The starting design is an antibody Fv directed at a Fido domain-containing protein from Actinomycetes. Its heavy chain (HC) and light chain (LC) are each numbered sequentially, and residues without a chain label belong to the target.

Target sequence: MIEYLTLEDALILIEDLAVGPVRDLGLLDSALHRPAATLWGHDAYATIDEKAAALLDSLVRNRPLVDGNKRLGWLATLVFLDINGHWIEAPDDDAYQLVMAVAAGELSLKGTAEALSQWRSHESEEIR

Starting design: VH: QVQLVQSGAEVKKPGSSVKVSCKASGGSLGDYVVSWVRQAPGQGLEWMGGIITSLDMKNYAQKFQGRVTITADESSAYMELSSLRSEDTAVYYCATIDEGWIPLLKEYWGQGTLVTVSS VL: DIQMTQSPSTLSASVGDRVTITCRASQNINNYLAWYQQKPGKAPNLLIYKASFLSTGVPSRFSGSGSGTEFTLTISSLQPDDLATYYCQQTLSPYTFGQGTKVEVK

This is the structural model for those sequences.
């Protein structure tokens, strides 16, 4: 049901952003798998916003790249939401402040998910 | 650096309950899976259950379902075992056990609490 | 619950020997396996997580391998400090320990 970014997807994003190089492939792979994590047979991150927040938090804080982890983290989050039929409409300054707060450890995963939820829109089915 | 400090040794009668506490110093427990593991004298390790409060999740090993209650707040975790029997005599450990989803997270163990169940 | 079976139960080896401990799971657990060392009178200490990753501060003579249902802990050159009991633990659902392997140095 939920589509997750693969390592191949992330490498494409890294190339498109001209960031990197990849410092630790295992940390990159770990960050990409976090949104799908289960604990005791249940999703650790139940909602799309919690999954997106987990992805952003992990990419930004695991620091799998030498340079550009925040840029990768934000773009990957937008792509993750997009492939699941959602998108973020946020002022550039607010998005920047969110990513900086996550990077500094000043915002909880729940707080990150709440912020994303407030900016998130989704596709609706229309009957013409 | 987180340190886990457990409550002191207890002697209990069969049929009673025990509640062991585990306090984090130097940090919060909210984002850790806090597990309770016991070890009877001369025996191996036995996982009893765990809790992670930031995700509002807990689970118990099937063997202890109905007898164990695990709770926590921001700085402390608690394990209560009821209907005690002599075979519950063991050292009880709290530990932060991570499934590897946060690769830089360090695992911490409490010092252990001896619970002796005797008439 | 997933059953974890270790072998051997006790192992005696000389300093410098290569030591191998095996752990088998009753069902596929992918790489959700940890190894612990416990010295007498002390709490367990994590050696290996996710089957093959060394925990911080663990000497490089320790290594883990395997996936699925069969896993191995290897000590490439046994040291006197390695006298301990070793446990495997599955971390897929819910957690289960193996019965332990006591390593004695000759």
């Amino acid at each position: 049901m939920i589509e997750y970014l693969t390592l191949e997807d992330a490498l494409i994003l890294i190339e498109d952003l001209a960031v990197g190089p990849v410092r630790d492939l295992g940390l990159l792979d770990s960050a990409l798998h976090r949104p799908a994590a289960t604990l005791w047979g249940h999703d650790a991150y139940a909602t799309i916003d919690e999954k997106a927040a987990a992805l952003l938090d992990s990419l930004v804080r695991n620091r799998p790249l030498v340079d550009g982890n925040k840029r990768l983290g934000w773009l990957a989050t937008l792509v993750f939401l997009d492939i699941n039929g959602h998108w973020i409409e946020a002022p550039d300054d607010d998005a920047y402040q969110l990513v900086m707060a996550v990077a500094a450890g000043e915002l909880s995963l729940k707080g990150t998910a709440e912020a994303l939820s407030q900016w998130r829109s989704h596709e609706s089915e229309e009957i013409r | 650096q987180v340190q886990l400090v457990q409550s002191g040794a207890e002697v209990k009668k069969p049929g009673s309950s025990v509640k062991v506490s585990c306090k984090a110093s130097g940090g919060s427990l909210g984002d850790y899976v806090v597990s309770w593991v016991r070890q009877a004298p001369g025996q191996g390790l036995e996982w009893m259950g765990g809790i992670i409060t930031s995700l509002d999740m807990k689970n118990y090993a099937q063997k202890f379902q109905g007898r164990v209650t695990i709770t926590a707040d921001e700085s402390s975790a608690y394990m209560e075992l009821s209907s005690l029997r002599s075979e519950d005599t063991a050292v009880y450990y709290c530990a932060t056990i991570d499934e590897g989803w946060i690769p830089l997270l360090k695992e911490y163990w409490g010092q252990g609490t001896l619970v002796t169940v005797s008439s | 619950d997933i059953q974890m079976t270790q072998s051997p139960s006790t192992l005696s080896a000389s300093v410098g020997d290569r030591v191998t401990i095996t752990c088998r799971a009753s069902q596929n657990i992918n790489n959700y396996l940890a190894w612990y060392q416990q010295k007498p009178g002390k709490a367990p200490n994590l050696l290996i997580y996710k089957a093959s990753f060394l925990s911080t501060g663990v000497p490089s003579r320790f290594s883990g391998s395997g996936s699925g249902t069969e896993f191995t802990l290897t000590i490439s050159s046994l040291q006197p400090d390695d006298l301990a009991t070793y446990y495997c633990q599955q971390t897929l659902s819910p957690y289960t320990f193996g019965q332990g392997t006591k390593v004695e140095v000759k």

All structures and binding outcomes described here are computed, not measured.

The Fv sits mainly on a target loop containing Leu39 and Trp40. HC Val33 and HC Met57 contact both residues, while HC Trp47, HC Asn59 and LC Tyr95 also surround Trp40. HC Leu55 rests against Ala44 and Tyr45. From CDR-H3, HC Trp101 meets Ala37, Leu39 and Ala44, and HC Pro103 reaches the helical Leu27.

## Design 1

HC Gly50Val adds a branched side chain in CDR-H2, where the glycine grazes target Trp40. Following this replacement, the Fv is predicted to bind more weakly, and the starting design remains the working design. No reliable binding pose emerges, possibly because valine crowds the space that the tryptophan occupies.

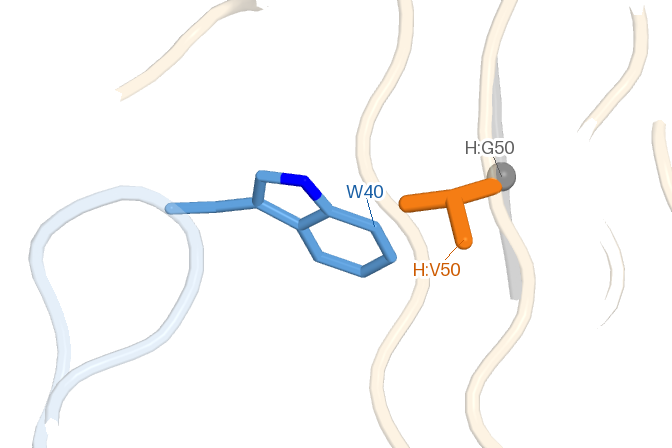
HC Gly50Val is laid onto the earlier pose beside target Trp40, with the old side chain gray, the new one orange and target residues blue. Throughout, dashed lines are the polar contacts of just the one model drawn; some don't hold up in repeat predictions, and the text doesn't count them.

## Design 2

LC Ser93Val replaces a CDR-L3 serine that lightly touches target Trp40 and Gly41. Provided valine is present, the modelled hold on the target loosens, so it is not kept. The Fv cannot be placed with confidence. Branching so near the backbone may be awkward where these two loops meet.

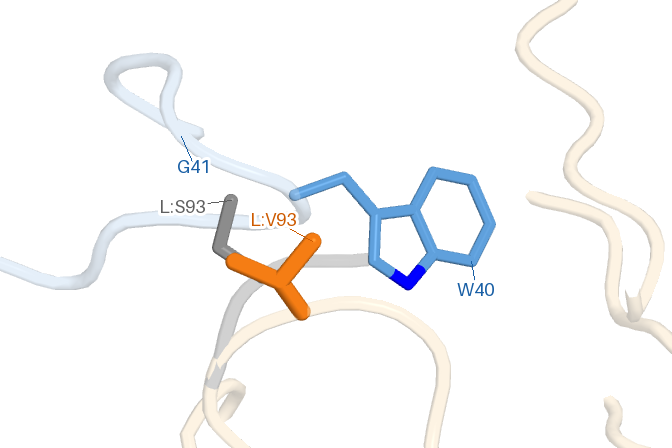
LC Ser93Val is shown with target Trp40 and Gly41.

## Design 3

HC Gly100Asp puts a negative charge in CDR-H3, at a glycine with no consistent target contact. It would seem that this leaves predicted affinity lower, and the glycine stays. The pose becomes uncertain, so contacts offer no explanation. A carboxylate may be costly to shield from water here.

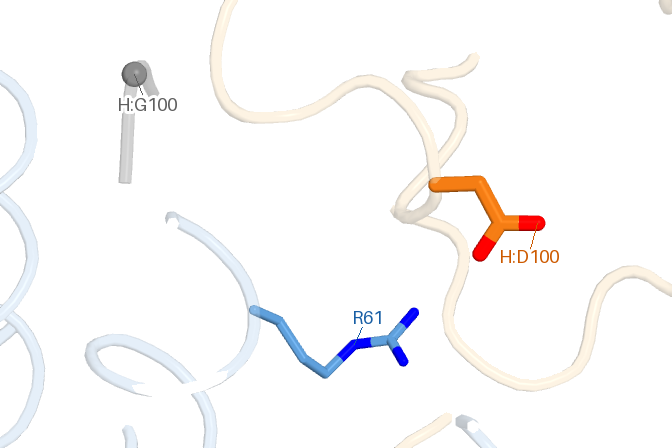
HC Gly100Asp is laid onto the earlier pose near target Arg61.

## Design 4

LC Ser93Gly removes the serine side chain at the edge of target Trp40 and Gly41. Following this replacement, the Fv is expected to bind more strongly, and this becomes the working design. Glycine makes the same light contacts, but neighboring LC Pro94 now lies against Trp40. Together with the valine result, this suggests that less bulk or greater backbone freedom lets CDR-L3 settle against the target.

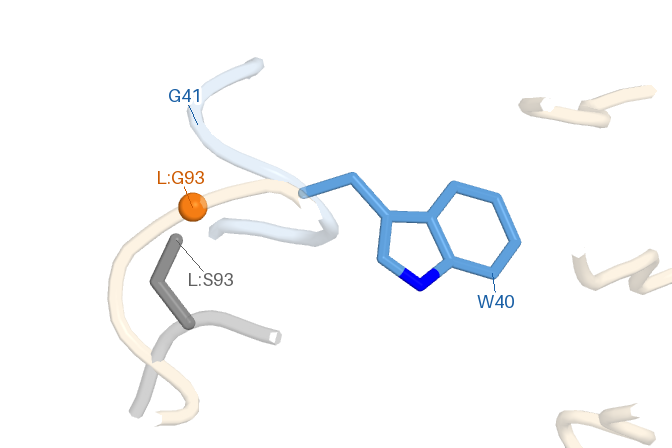
LC Ser93Gly is shown with target Trp40 and Gly41.

## Design 5

HC Ile52Leu shifts the branch point of a CDR-H2 side chain that just reaches target Leu39. With leucine present, the predicted hold stays about the same, and the working design is unchanged. Leucine meets Leu39 more fully, but this extra hydrophobic contact apparently adds little.

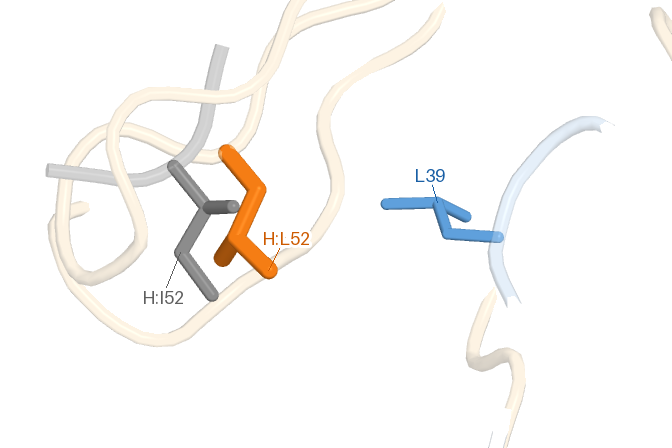
HC Ile52Leu is shown with target Leu39.

## Design 6

HC Ile102Pro replaces a CDR-H3 isoleucine that brushes target Arg34. It would seem that proline leaves computed affinity far lower, and it is discarded. No dependable pose is found. Losing so light a contact hardly explains this, but proline also restricts the backbone and removes its amide hydrogen, which may distort the loop.

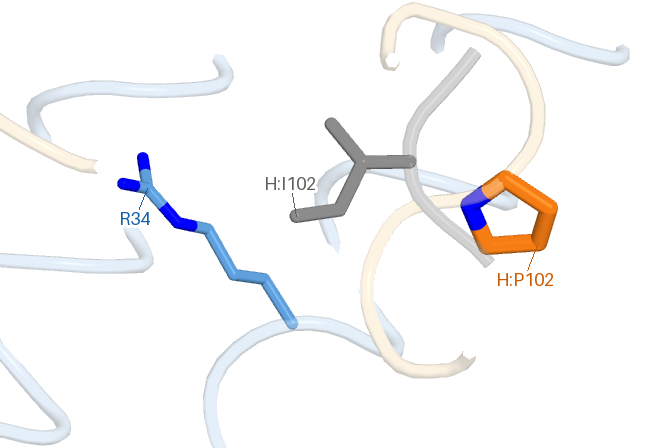
HC Ile102Pro is shown with target Arg34.

## Design 7

HC Pro103Ile replaces the next residue, a proline resting on target Leu27 and Ser30. Following this replacement, the Fv is predicted to bind about as strongly as before, and it is not adopted. Isoleucine keeps only the Ser30 contact, and HC Met57 loses a contact with Ala44. Neither these lost contacts nor the proline ring appears essential.

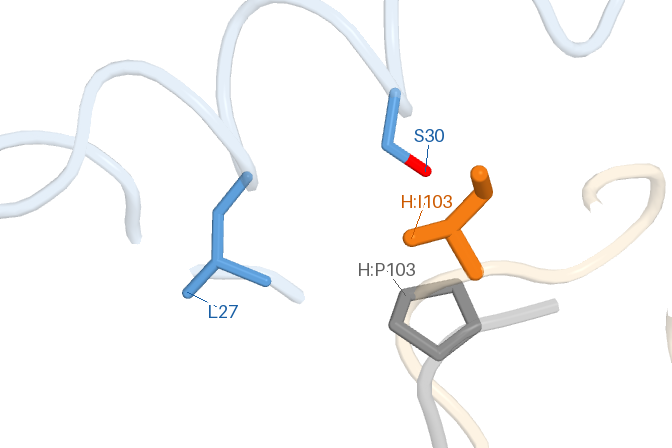
HC Pro103Ile is shown with target Leu27 and Ser30.

## Design 8

HC Glu99Ala trims a CDR-H3 glutamate that skims target Thr38, Leu39 and Trp40. Provided alanine is present, the modelled hold is roughly unchanged, so the working design keeps its glutamate. Alanine makes no lasting target contact, suggesting that the acidic side chain contributes little in this pose.

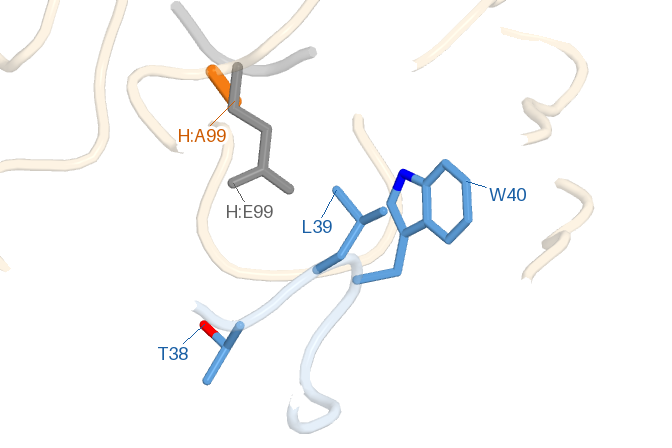
HC Glu99Ala is shown with target Thr38, Leu39 and Trp40.

## Design 9

HC Ile51Tyr introduces an aromatic ring in CDR-H2, where isoleucine has only marginal contact with target Trp40. This appears to leave predicted affinity much lower, and it is dropped. The complex has no well-defined pose. This position usually faces into the antibody domain, so tyrosine may disturb the support for CDR-H2.

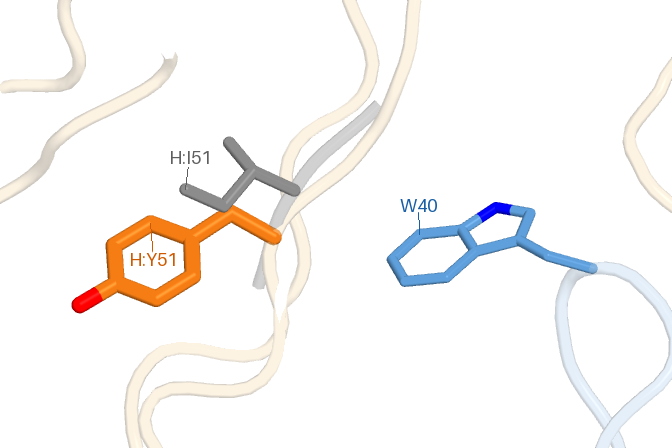
HC Ile51Tyr is shown with target Trp40.

## Design 10

LC Tyr95Phe removes the hydroxyl from a CDR-L3 ring that lies against target Trp40. Following this replacement, the Fv is expected to bind far more weakly, and tyrosine is retained. The placement becomes unreliable even though the ring remains. The hydroxyl may help organize the pocket, although no hydrogen bond to the target is evident to explain the effect.

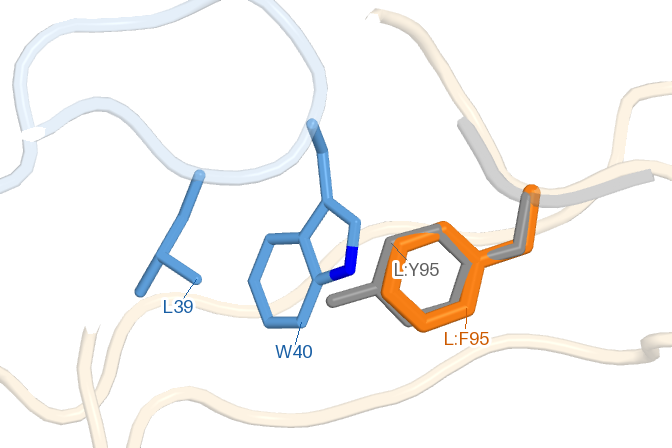
LC Tyr95Phe is laid onto the earlier pose beside target Leu39 and Trp40.

## Design 11

HC Gly50Asn places a polar amide at the glycine bordering target Trp40. With asparagine present, the predicted hold loosens sharply, and the replacement is set aside. No convincing pose results. Since both hydrophobic valine and polar asparagine fare poorly, lack of room is a plausible common cause.

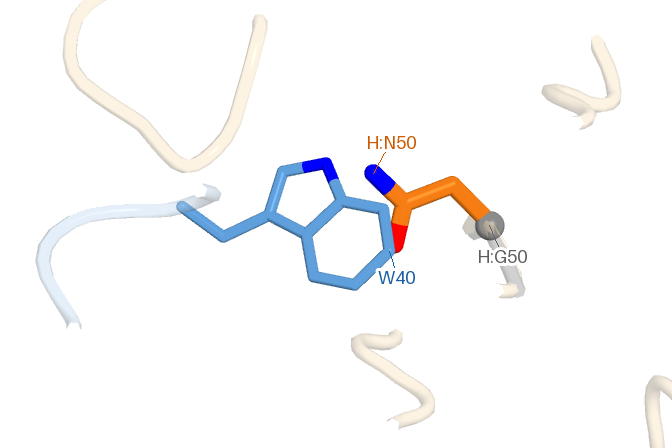
HC Gly50Asn is laid onto the earlier pose beside target Trp40.

## Design 12

HC Leu104Pro replaces a CDR-H3 leucine in slight contact with target Asn62. It would seem that proline leaves modelled affinity higher, and it joins LC Gly93 in the working design.

The proline has no regular target contact, but the interface shifts elsewhere. HC Asp31 gains a salt bridge to Arg61, and HC Ile52 settles against Leu39 and Trp40. Meanwhile, HC Leu55 leaves Ala44, and HC Asp56 loses a salt bridge to Lys110. The benefit is probably indirect, with a stiffer CDR-H3 changing how the Fv is seated.

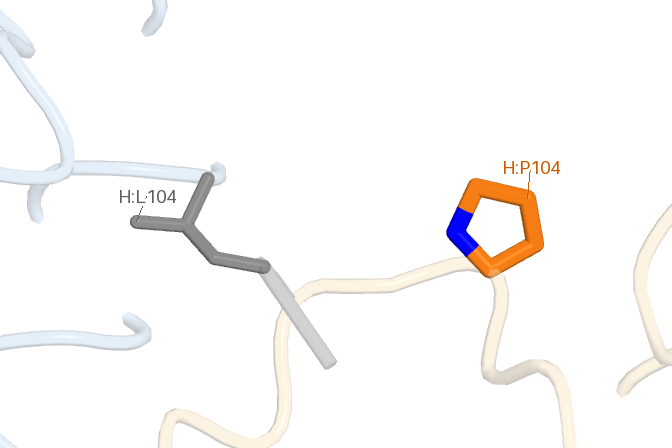
HC Leu104Pro is shown with the earlier binder laid onto the new pose, with no target residue close enough to draw.

## Design 13

HC Ile102Pro is tried in this new background, where the isoleucine rests on target Asn62. Following the replacement, the Fv is predicted to bind far more weakly, and it is not carried forward. The pose is again unresolved. The same result in both backgrounds suggests that proline at this position does not suit the loop's shape.

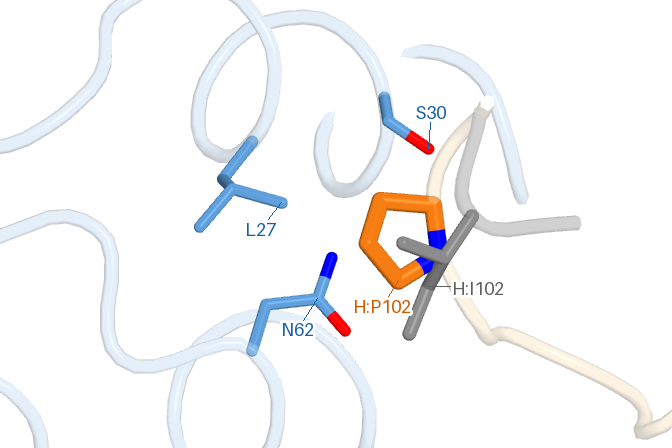
HC Ile102Pro is shown with target Leu27, Ser30 and Asn62.

## Design 14

HC Ile51Tyr is also revisited, with the isoleucine still only grazing target Trp40. Provided tyrosine is present, the computed hold loosens greatly, so isoleucine stays. Once more there is no trustworthy pose, consistent with a structural role for this residue.

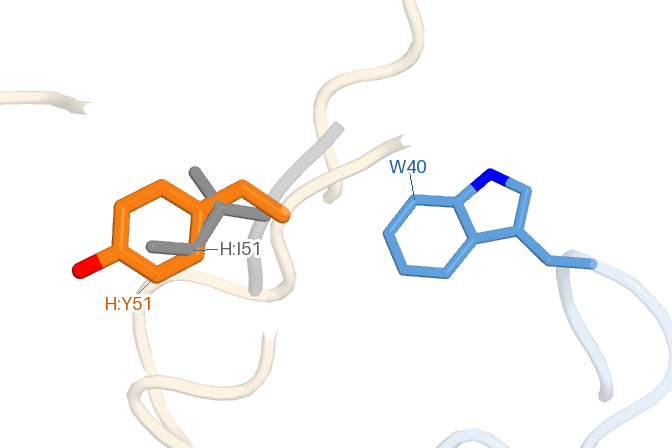
HC Ile51Tyr is shown with target Trp40.

## Design 15

HC Gly100Leu adds a hydrophobic side chain where the glycine now brushes target Ser30 and Arg34. It would seem that leucine leaves predicted affinity higher, and it enters the working design.

Leucine lightly touches Arg34, Asp57, Ser58 and Asn62, and the adjacent HC Glu99 gains a backbone hydrogen bond to Arg34. It may fill space against the helices and steady the loop. The nearby target Asp57 could also explain why aspartate fared poorly here, although that was in an earlier background.

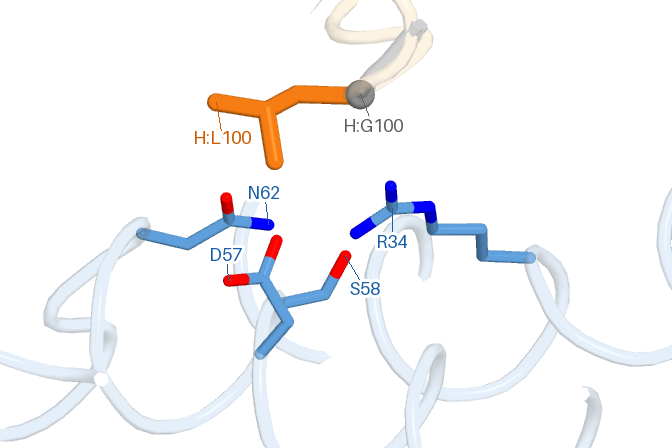
HC Gly100Leu is shown with target Arg34, Asp57, Ser58 and Asn62.

## Design 16

HC Ile52Leu is tried again, now that isoleucine lies against target Leu39, Trp40 and Ala44. Following this replacement, the Fv is expected to bind more weakly, and the working design stands.

Leucine retains only Leu39. HC Ser54 loses its backbone hydrogen bond with Lys110, and HC Glu99 loses both its packing and its backbone hydrogen bond with Arg34. The swap was probably neutral earlier because isoleucine had little contact to lose, whereas its shape now helps seat the interface.

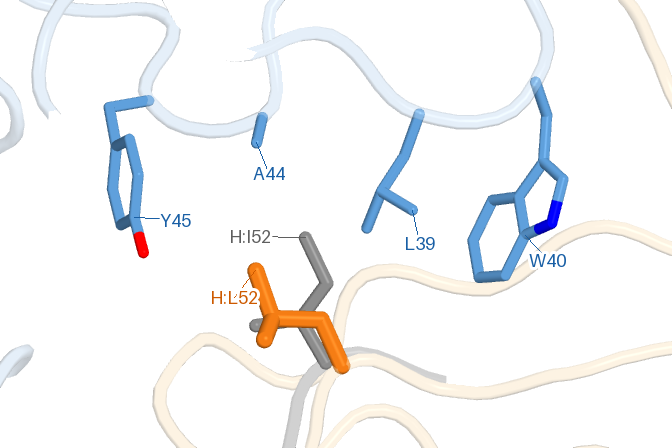
HC Ile52Leu is shown with target Leu39, Trp40, Ala44 and Tyr45.

## Final design and target preferences

The best design overall is Design 15, carrying LC Ser93Gly, HC Leu104Pro and HC Gly100Leu. It is predicted to bind far better than the starting design, although confidence in its interface is only moderate.

Final design: VH: QVQLVQSGAEVKKPGSSVKVSCKASGGSLGDYVVSWVRQAPGQGLEWMGGIITSLDMKNYAQKFQGRVTITADESSAYMELSSLRSEDTAVYYCATIDELWIPPLKEYWGQGTLVTVSS VL: DIQMTQSPSTLSASVGDRVTITCRASQNINNYLAWYQQKPGKAPNLLIYKASFLSTGVPSRFSGSGSGTEFTLTISSLQPDDLATYYCQQTLGPYTFGQGTKVEVK

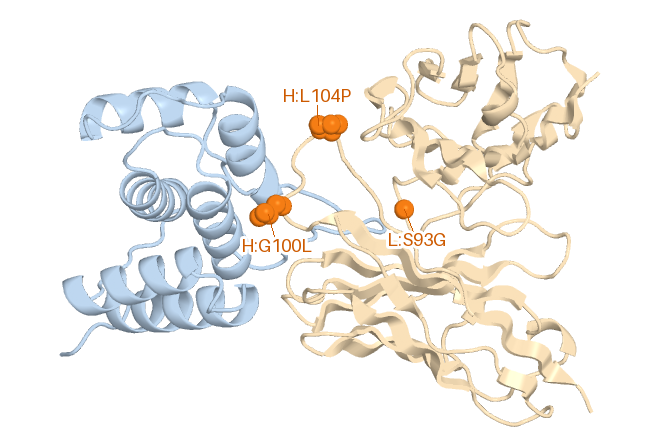
The whole final complex is shown with the target pale blue, the binder pale orange and side chains that differ from the start as orange spheres.

The predictions favor a close-fitting, largely hydrophobic and aromatic pocket for target Trp40, formed by HC Val33, Trp47, Ile52, Met57 and Asn59 together with LC Tyr95. HC Val33, Ile52 and Trp101 cover Leu39, and HC Leu55 lies against Tyr45, Glu50, Leu109 and Lys110. Glycine is preferred at HC 50 and LC 93, and isoleucine at HC 51 and HC 52.

Polar contacts surround this core. HC Asp31 pairs with Arg61, while HC Glu99 pairs with Arg34 and hydrogen bonds to Tyr45, although the glutamate was dispensable in an earlier pose. Backbone hydrogen bonds join HC Ser54 to Lys110 and LC Leu92 to Gly41. Toward the target helices, the predictions favor leucine at HC 100, isoleucine at HC 102 against Leu27 and Asn62, and proline at HC 104, apparently for loop shape.

They disfavor added bulk at HC 50, HC 51 or LC 93, loss of the LC Tyr95 hydroxyl, aspartate at HC 100 and proline at HC 102.